# A helical minibinder against a DUF2097 domain-containing protein

The target was a DUF2097 domain-containing protein from Methanobacteriaceae, and the starting design was a 78-residue minibinder.

Target sequence: MEKILKMDCDEAISYVKDNVNDYDYLELSYNRVFTPGEVISVETDHLKGKDVCNVMIQVKGDTVRNTILIDLEEVKDDLIEMRHVPKDKEEGILIEIERCEI

Starting design: DEEMERFFEDLLVIYGRELVEAKRKGQSLKDVVHSIRKRFLRELRKEAPDASIAELNEHLFEFFSRLEVILRAVKAMN

Co-folded model of the target and the binder:
């Protein structure tokens, strides 16, 4: 049975930093964008006083051309939902995200 | 532009060779591609250190469209 967690956008980014690994399945829903795929990397940084959380995803399909980079900090106000399936698990985690104020 | 085109061409030769070698050795092409994605992004950031996420994604799409052709050819090798 799929688990449901509720959190705000900052907690959601922390979830990704702490729990999402290479080869995991991740679906990101932000505003009118839906990005489902296999995680290639999660990289964090702190540049010019700003936090960066870059997620590289191979978008669902058999083509390497759909490799994309998303900075979760850049889109965090638009995050509404994520679904995470660790590579060694059959069941996923649905993460419902409350809006962050800027 | 000419510098970015040469950058792509040089890396396509290198990564294409890696894919051929992996196929011949019976190694996982998926794992090699996984590594290539990370390495390409690292090299791309050095080549275009001021690029926005949108610009990086344009380069990723363009490069991996070309790599896809090579990968399909490698997969078809005996």
């Amino acid at each position: 049975m799929e688990k449901i967690l509720k959190m705000d956008c900052d907690e959601a980014i922390s979830y990704v930093k702490d729990n999402v690994n290479d080869y995991d399945y991740l679906e990101l829903s932000y505003n009118r964008v839906f990005t489902p795929g296999e995680v290639i990397s999660v990289e964090t940084d702190h540049l010019k006083g700003k936090d960066v959380c870059n997620v590289m995803i191979q978008v669902k399909g058999d083509t390497v051309r759909n490799t994309i980079l998303i900075d979760l900090e850049e889109v965090k106000d638009d995050l509404i939902e994520m679904r995470h399936v660790p590579k060694d698990k059959e069941e996923g985690i649905l993460i419902e995200i409350e809006r962050c104020e800027i | 532009d000419e510098e970015m085109e040469r950058f792509f061409e040089d890396l396509l030769v290198i990564y294409g060779r890696e894919l051929v070698e992996a196929k011949r050795k019976g190694q996982s092409l998926k794992d090699v591609v996984h590594s290539i994605r990370k390495r390409f992004l690292r090299e791309l950031r050095k080549e275009a250190p001021d690029a926005s996420i949108a610009e990086l994604n344009e380069h990723l799409f363009e490069f991996f469209s070309r790599l896809e052709v090579i990968l399909r050819a490698v997969k078809a090798m005996n």

Nothing was measured in the laboratory: all structures and effects on binding are computed predictions.

The binder laid its second and third helices across the target's strands and neighboring loops. On helix 2, K30, D31, H34 and K38 met target D22, Y23, E38 and I40, while R37 hydrogen-bonded to target Q58 and T67. Binder L41, together with I53, N57 and L60 of helix 3, covered target M56 and L69. Farther along helix 3, F61, F64 and E68 faced the target's T63–R65 loop.

Each trial mutated the working design, meaning the best binder so far.

## Trial 1: N57I

Incorporating N57I was predicted to reduce affinity sharply. N57 in helix 3 had rested against target L69 and hydrogen-bonded to its backbone, whereas the variant could not be placed reliably on the target. Isoleucine has no polar side-chain group, so the loss of that bond was a plausible cause.

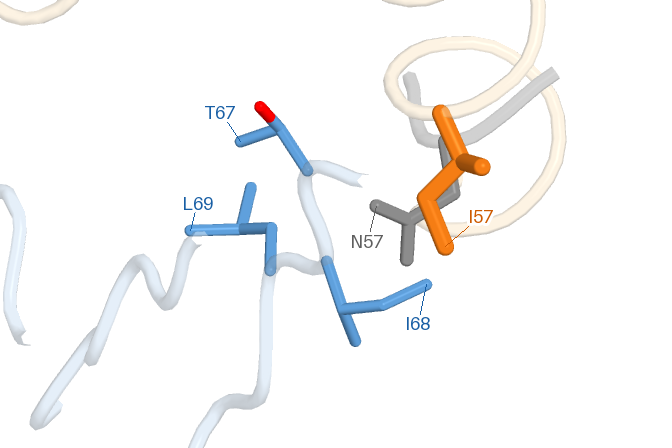
N57I near target T67, I68 and L69, with the old side chain gray, the new one orange and target residues blue. In every panel, a dashed line is a polar contact in that particular model; the text counts only contacts that most of the models share.

## Trial 2: K30Y, R37K and E68D

In the K30Y/R37K/E68D variant, the modelled interaction with the target was strengthened. In helix 2, Y30 stayed against target Y23 and replaced a salt bridge to target E38 with packing and a hydrogen bond. K37 kept the hydrogen bonds to target Q58 and T67 and also reached V64. The shorter D68 still touched target V64 but gave up the glutamate's hydrogen bonds to that loop. No mutation could be credited individually, and all three entered the working design.

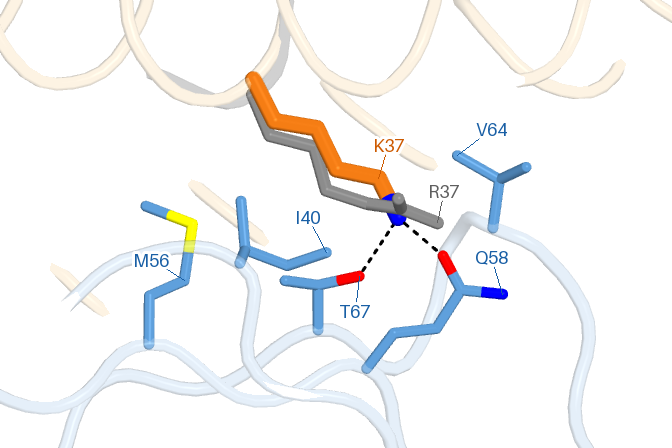
R37K among target I40, M56, Q58, V64 and T67.

## Trial 3: K38Y

K38Y, placed in the working design, appeared unfavorable to predicted binding. The helix 2 lysine had formed a salt bridge with target D22. Tyrosine lay against target S41 and E43 but offered no positive charge, and binder H34 also lost its hydrogen bond to D22. New contacts elsewhere apparently did not compensate for leaving this acidic residue.

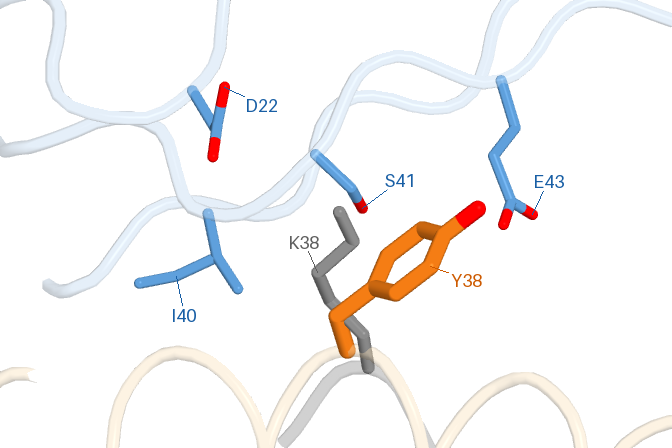
K38Y beside target D22, I40, S41 and E43.

## Trial 4: D68R

Set against the working design, D68R was computed to bind about equally well. The arginine kept the contact between helix 3 and target V64 and also touched target R65, despite their like charges. Tolerance of a charge reversal suggested that this position did not depend on an acid. D68 stayed.

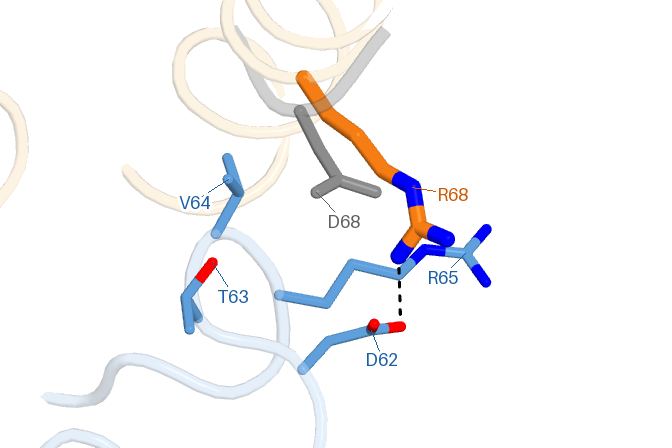
D68R next to target D62, T63, V64 and R65.

## Trial 5: K37A, R45E and F64L

In comparison to the working design, the binder carrying K37A, R45E and F64L showed a large loss of predicted affinity. Alanine could not make K37's hydrogen bonds to target Q58 and T67, and only grazed target I40 and M56. L64 retained target V64 and T67 but lost R65, while position 45 remained marginal. Binder H34 also parted from target D22. Truncating position 37 was a likely contributor, though it was not tested alone.

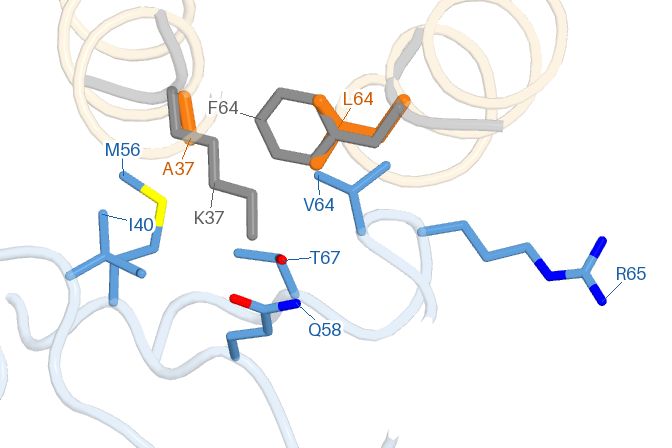
K37A and F64L facing target I40, M56, Q58, V64, R65 and T67.

## Trial 6: Y30L, R45F and R72K

The binder bearing Y30L, R45F and R72K performed like the working design in the binding prediction. Leucine gave up Y30's contacts with target Y23 and E38. F45, like the arginine before it, merely brushed target N54 and L69, and K72 no longer placed a like charge near target R65. Either Y30's contacts mattered little or other changes offset their loss, such as a new salt bridge from binder R42 to target E43. None of the mutations was kept.

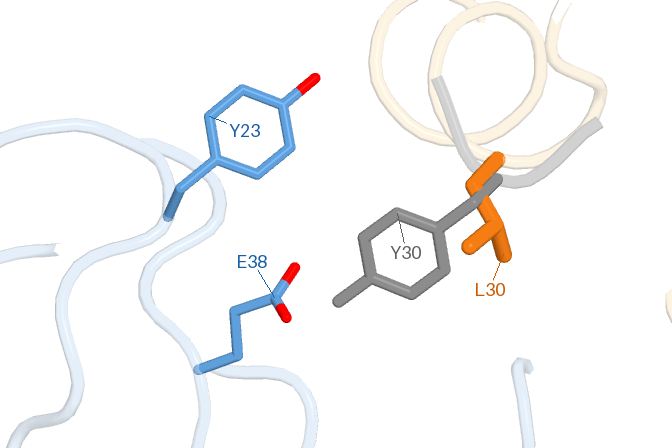
Y30L near target Y23 and E38.

## Trial 7: L41P

Incorporating L41P was predicted to reduce affinity. Leucine had spanned the hydrophobic side chains of target M56 and L69, but proline reached only M56. Proline also lacks the backbone NH that a helix needs for hydrogen bonding, so both poorer packing and strain in helix 2 may have contributed.

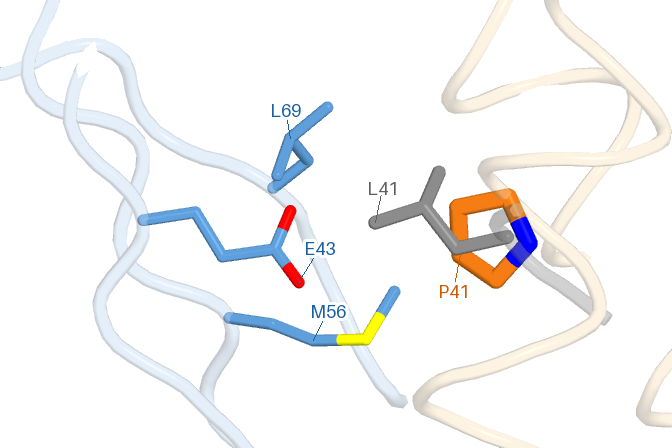
L41P opposite target E43, M56 and L69.

## Trial 8: F61Y

In the F61Y variant, the modelled interaction with the target was preserved. The ring on helix 3 shifted its contact from target R65 to V64, and the added hydroxyl found no hydrogen-bond partner on the target. Either aromatic residue seemed adequate beside this loop, and F61 remained.

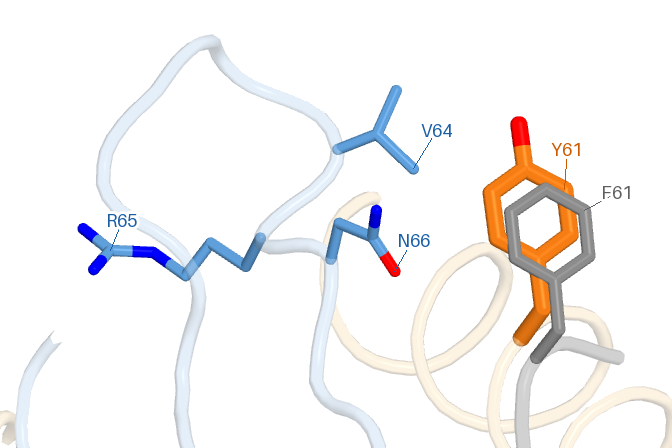
F61Y alongside target V64, R65 and N66.

## Trial 9: H34M, K37P and L60I

Together, H34M, K37P and L60I appeared strongly unfavorable to predicted binding. M34 touched target Y23 and Q58 but lacked histidine's hydrogen bonds to target D22 and the I40 backbone. P37 forfeited the bonds to target Q58 and T67 and probably disturbed helix 2, where Y30 and D31 also lost their hold on target Y23. I60 made closer contact with target T67 and L69 than leucine had. The loss of the polar network offered the likeliest explanation.

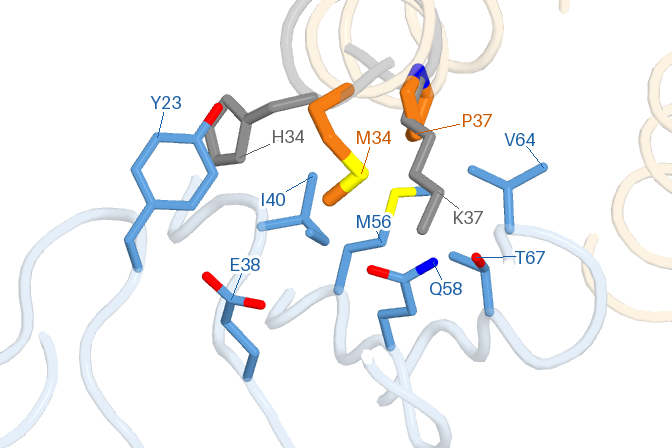
H34M and K37P across from target Y23, E38, I40, Q58 and T67.

## Trial 10: S65T

With the working design as reference, S65T was computed to be roughly equivalent in binding. Serine and threonine alike only skimmed target R65, so the extra methyl group on helix 3 seemed to have little to engage. The mutation was not retained.

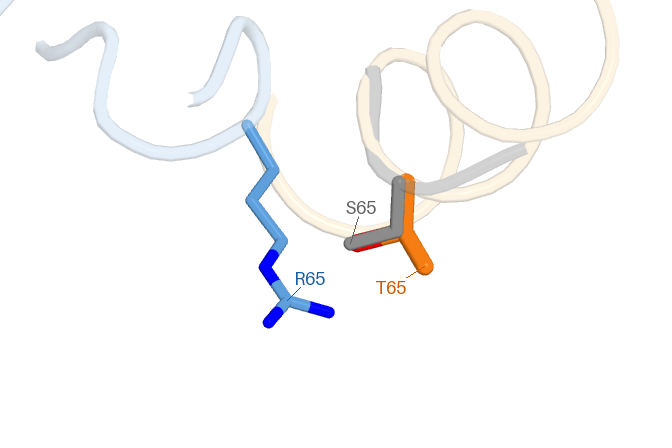
S65T near target R65.

## Trial 11: K37Q

In comparison to the working design, the binder carrying K37Q showed a gain in predicted affinity. Glutamine kept lysine's packing against target I40, V64 and T67 and its hydrogen bonds to Q58 and T67. Elsewhere, binder L60 gained contact with target I68, while binder V33 and F64 lost contacts with the target loop.

The contacts alone did not explain the gain. A neutral amide may pay a smaller penalty than a charged amine for leaving water to join uncharged partners. Q37 entered the working design.

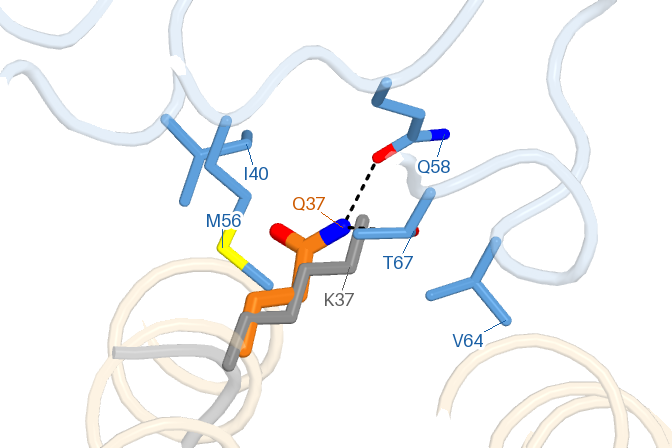
K37Q among target I40, M56, Q58, V64 and T67.

## Trial 12: L60D

The binder bearing L60D was predicted to underperform the working design by a wide margin. L60 in helix 3 had nestled against target M56 and I68, and with aspartate no dependable bound arrangement emerged. Pressing a carboxylate against this nonpolar surface would probably cost hydration while sacrificing hydrophobic contact.

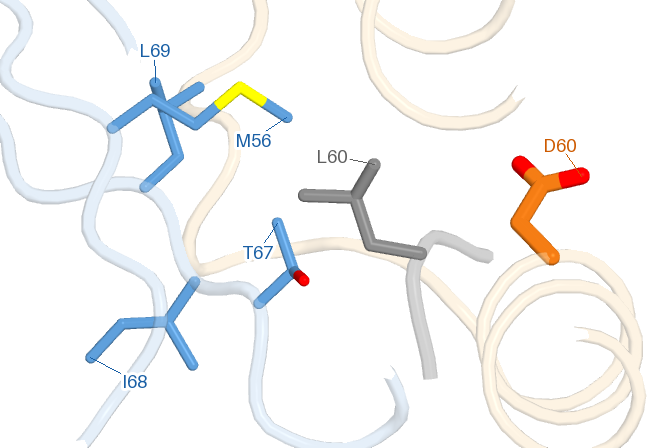
L60D, overlaid on the earlier design's pose, near target M56, T67, I68 and L69.

## Trial 13: N57Y, F64W and D68K

Incorporating N57Y, F64W and D68K was predicted to reduce affinity severely, and the binder's placement became uncertain. These helix 3 mutations replaced the asparagine bonded to the target L69 backbone, enlarged the ring against target V64 and T67, and reversed the charge of D68, which now formed a salt bridge with target R65. Since arginine had been tolerated at position 68 earlier, the bulkier residues at 57 and 64 were the stronger suspects.

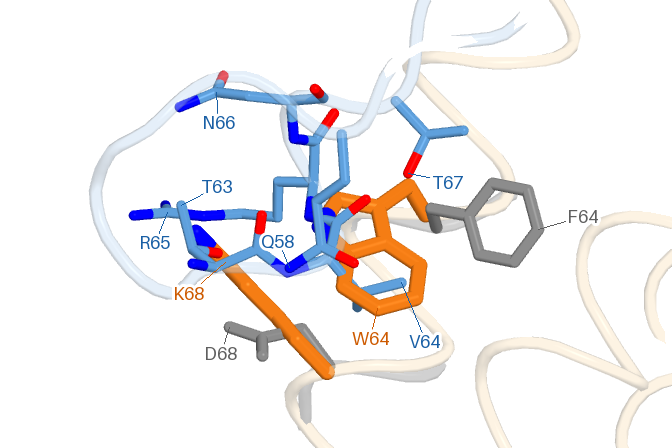
F64W and D68K, overlaid on the earlier design's pose, near target T63, V64, R65 and T67.

## Trial 14: N57S, L60I and D68T

In the N57S/L60I/D68T variant, the modelled interaction with the target was greatly weakened. Serine, perhaps too short, lost N57's bond to the target L69 backbone. I60 left target M56 and I68 and only brushed L69. T68 exchanged the salt bridge with target R65 for a hydrogen bond to its backbone. Binder D31 and H34 also lost their bonds to target Y23 and D22, respectively, so the disruption extended to helix 2 and could not be assigned to one mutation.

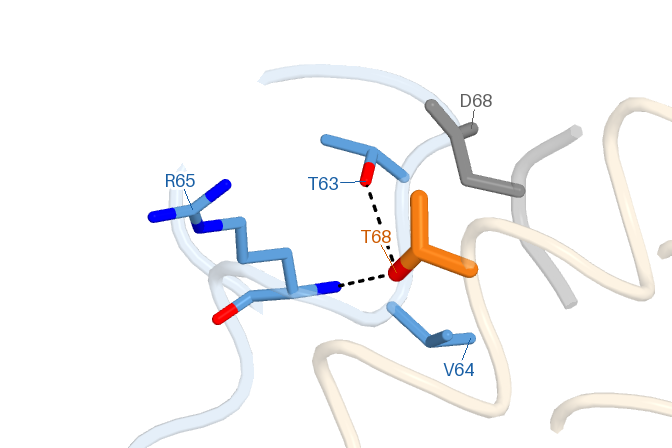
D68T beside target T63, V64 and R65.

## Trial 15: L60W

L60W, placed in the working design, appeared highly unfavorable to predicted binding. Whereas leucine had fitted against target M56 and I68, the tryptophan variant had no well-defined position on the target. The indole was probably too large for the space. Together with L60D, this suggested a site selective for both size and hydrophobicity.

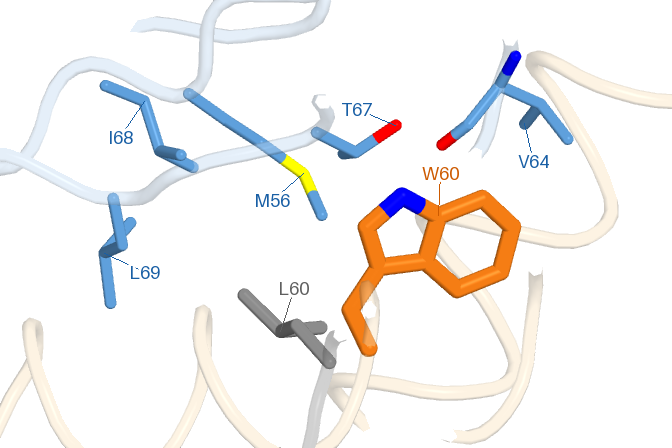
L60W, overlaid on the earlier design's pose, among target M56, V64, T67, I68 and L69.

## Trial 16: I53W

Relative to the working design, I53W was computed to bind less well. Isoleucine in helix 3 had lain against target L69 and D71. Tryptophan touched target L69, I70 and V75 and hydrogen-bonded to the L69 backbone, but binder L60 lost target I68. The large ring may have shifted the helix, gaining local contact at the expense of the fit farther along.

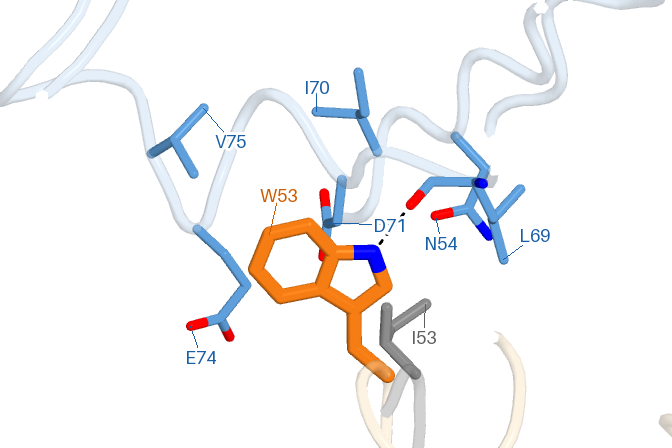
I53W near target L69, I70, D71 and V75.

## Trial 17: Q27E, Y30K and S65T

In comparison to the working design, the binder carrying Q27E, Y30K and S65T showed essentially no change in predicted affinity. Position 27, in a binder loop, stayed clear of the target, and T65 touched target R65 as serine had. K30 remained against target Y23 and restored the original salt bridge to E38. Lysine and tyrosine thus seemed comparable ways of meeting this pair, and the working design was unchanged.

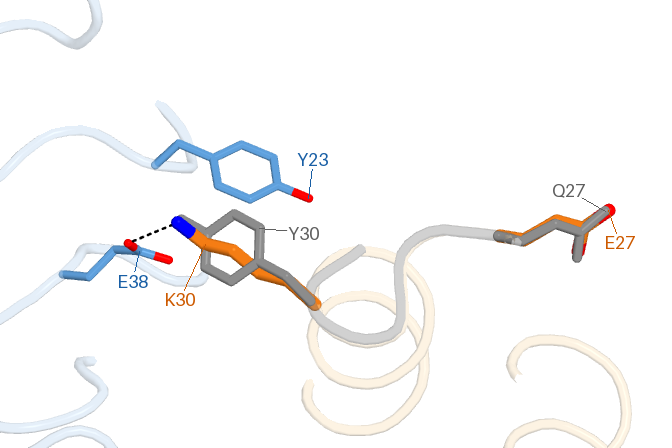
Y30K and Q27E, with target Y23 and E38.

## Trial 18: H34R, Q37M and D68E

The binder bearing H34R, Q37M and D68E was predicted to underperform the working design. R34 abandoned target D22 for a salt bridge with target E38 and a bond to the V39 backbone. M37 reproduced glutamine's packing without its hydrogen bonds to target Q58 and T67. E68 kept the salt bridge to target R65, while binder L60 lost target M56 and I68. The new polar contacts apparently did not repay these losses, although the mutations' separate effects remained unknown.

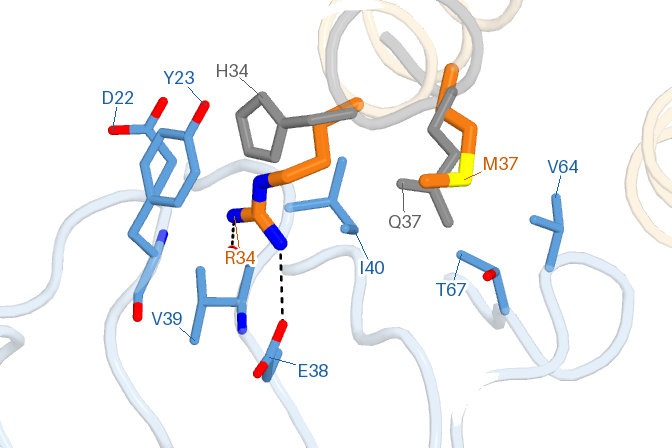
H34R and Q37M facing target D22, Y23, E38, V39, I40 and T67.

## The final design

The best design came from trial 11 and differed from the start by K30Y, R37Q and E68D. It was predicted to bind far better than the starting design, with a confidently modelled interface.

Final sequence: DEEMERFFEDLLVIYGRELVEAKRKGQSLYDVVHSIQKRFLRELRKEAPDASIAELNEHLFEFFSRLDVILRAVKAMN

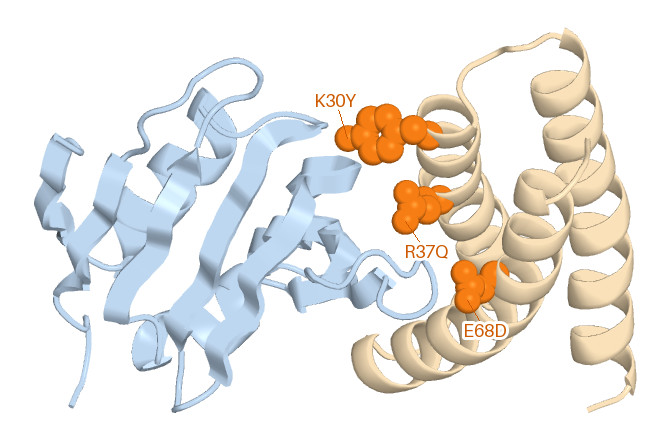
The final complex, with the target pale blue, the binder pale orange and side chains that differ from the start as orange spheres.

## What the target wants from a binder

On helix 2, the predictions favored polar side chains matched to specific partners. Position 37 did best with glutamine, hydrogen-bonded to target Q58 and T67; every variant lacking those bonds fared worse, though each carried other mutations. K38 supplied a positive charge for target D22, and H34 appeared to support that contact, although it was never replaced alone.

Around target M56, I68 and L69, the predictions favored medium-sized aliphatic residues: L41, I53 and L60. Beside them, N57 provided an amide for the target L69 backbone, and no tested replacement was accepted. F64 covered target V64 and T67, but its importance was not isolated. Positions 30, 61, 65 and 68 allowed more latitude.

The changes to avoid, according to the predictions, were proline within helix 2, charge at position 60, tryptophan at 53 or 60, and any substitution that removed the polar contacts of positions 37, 38 or 57.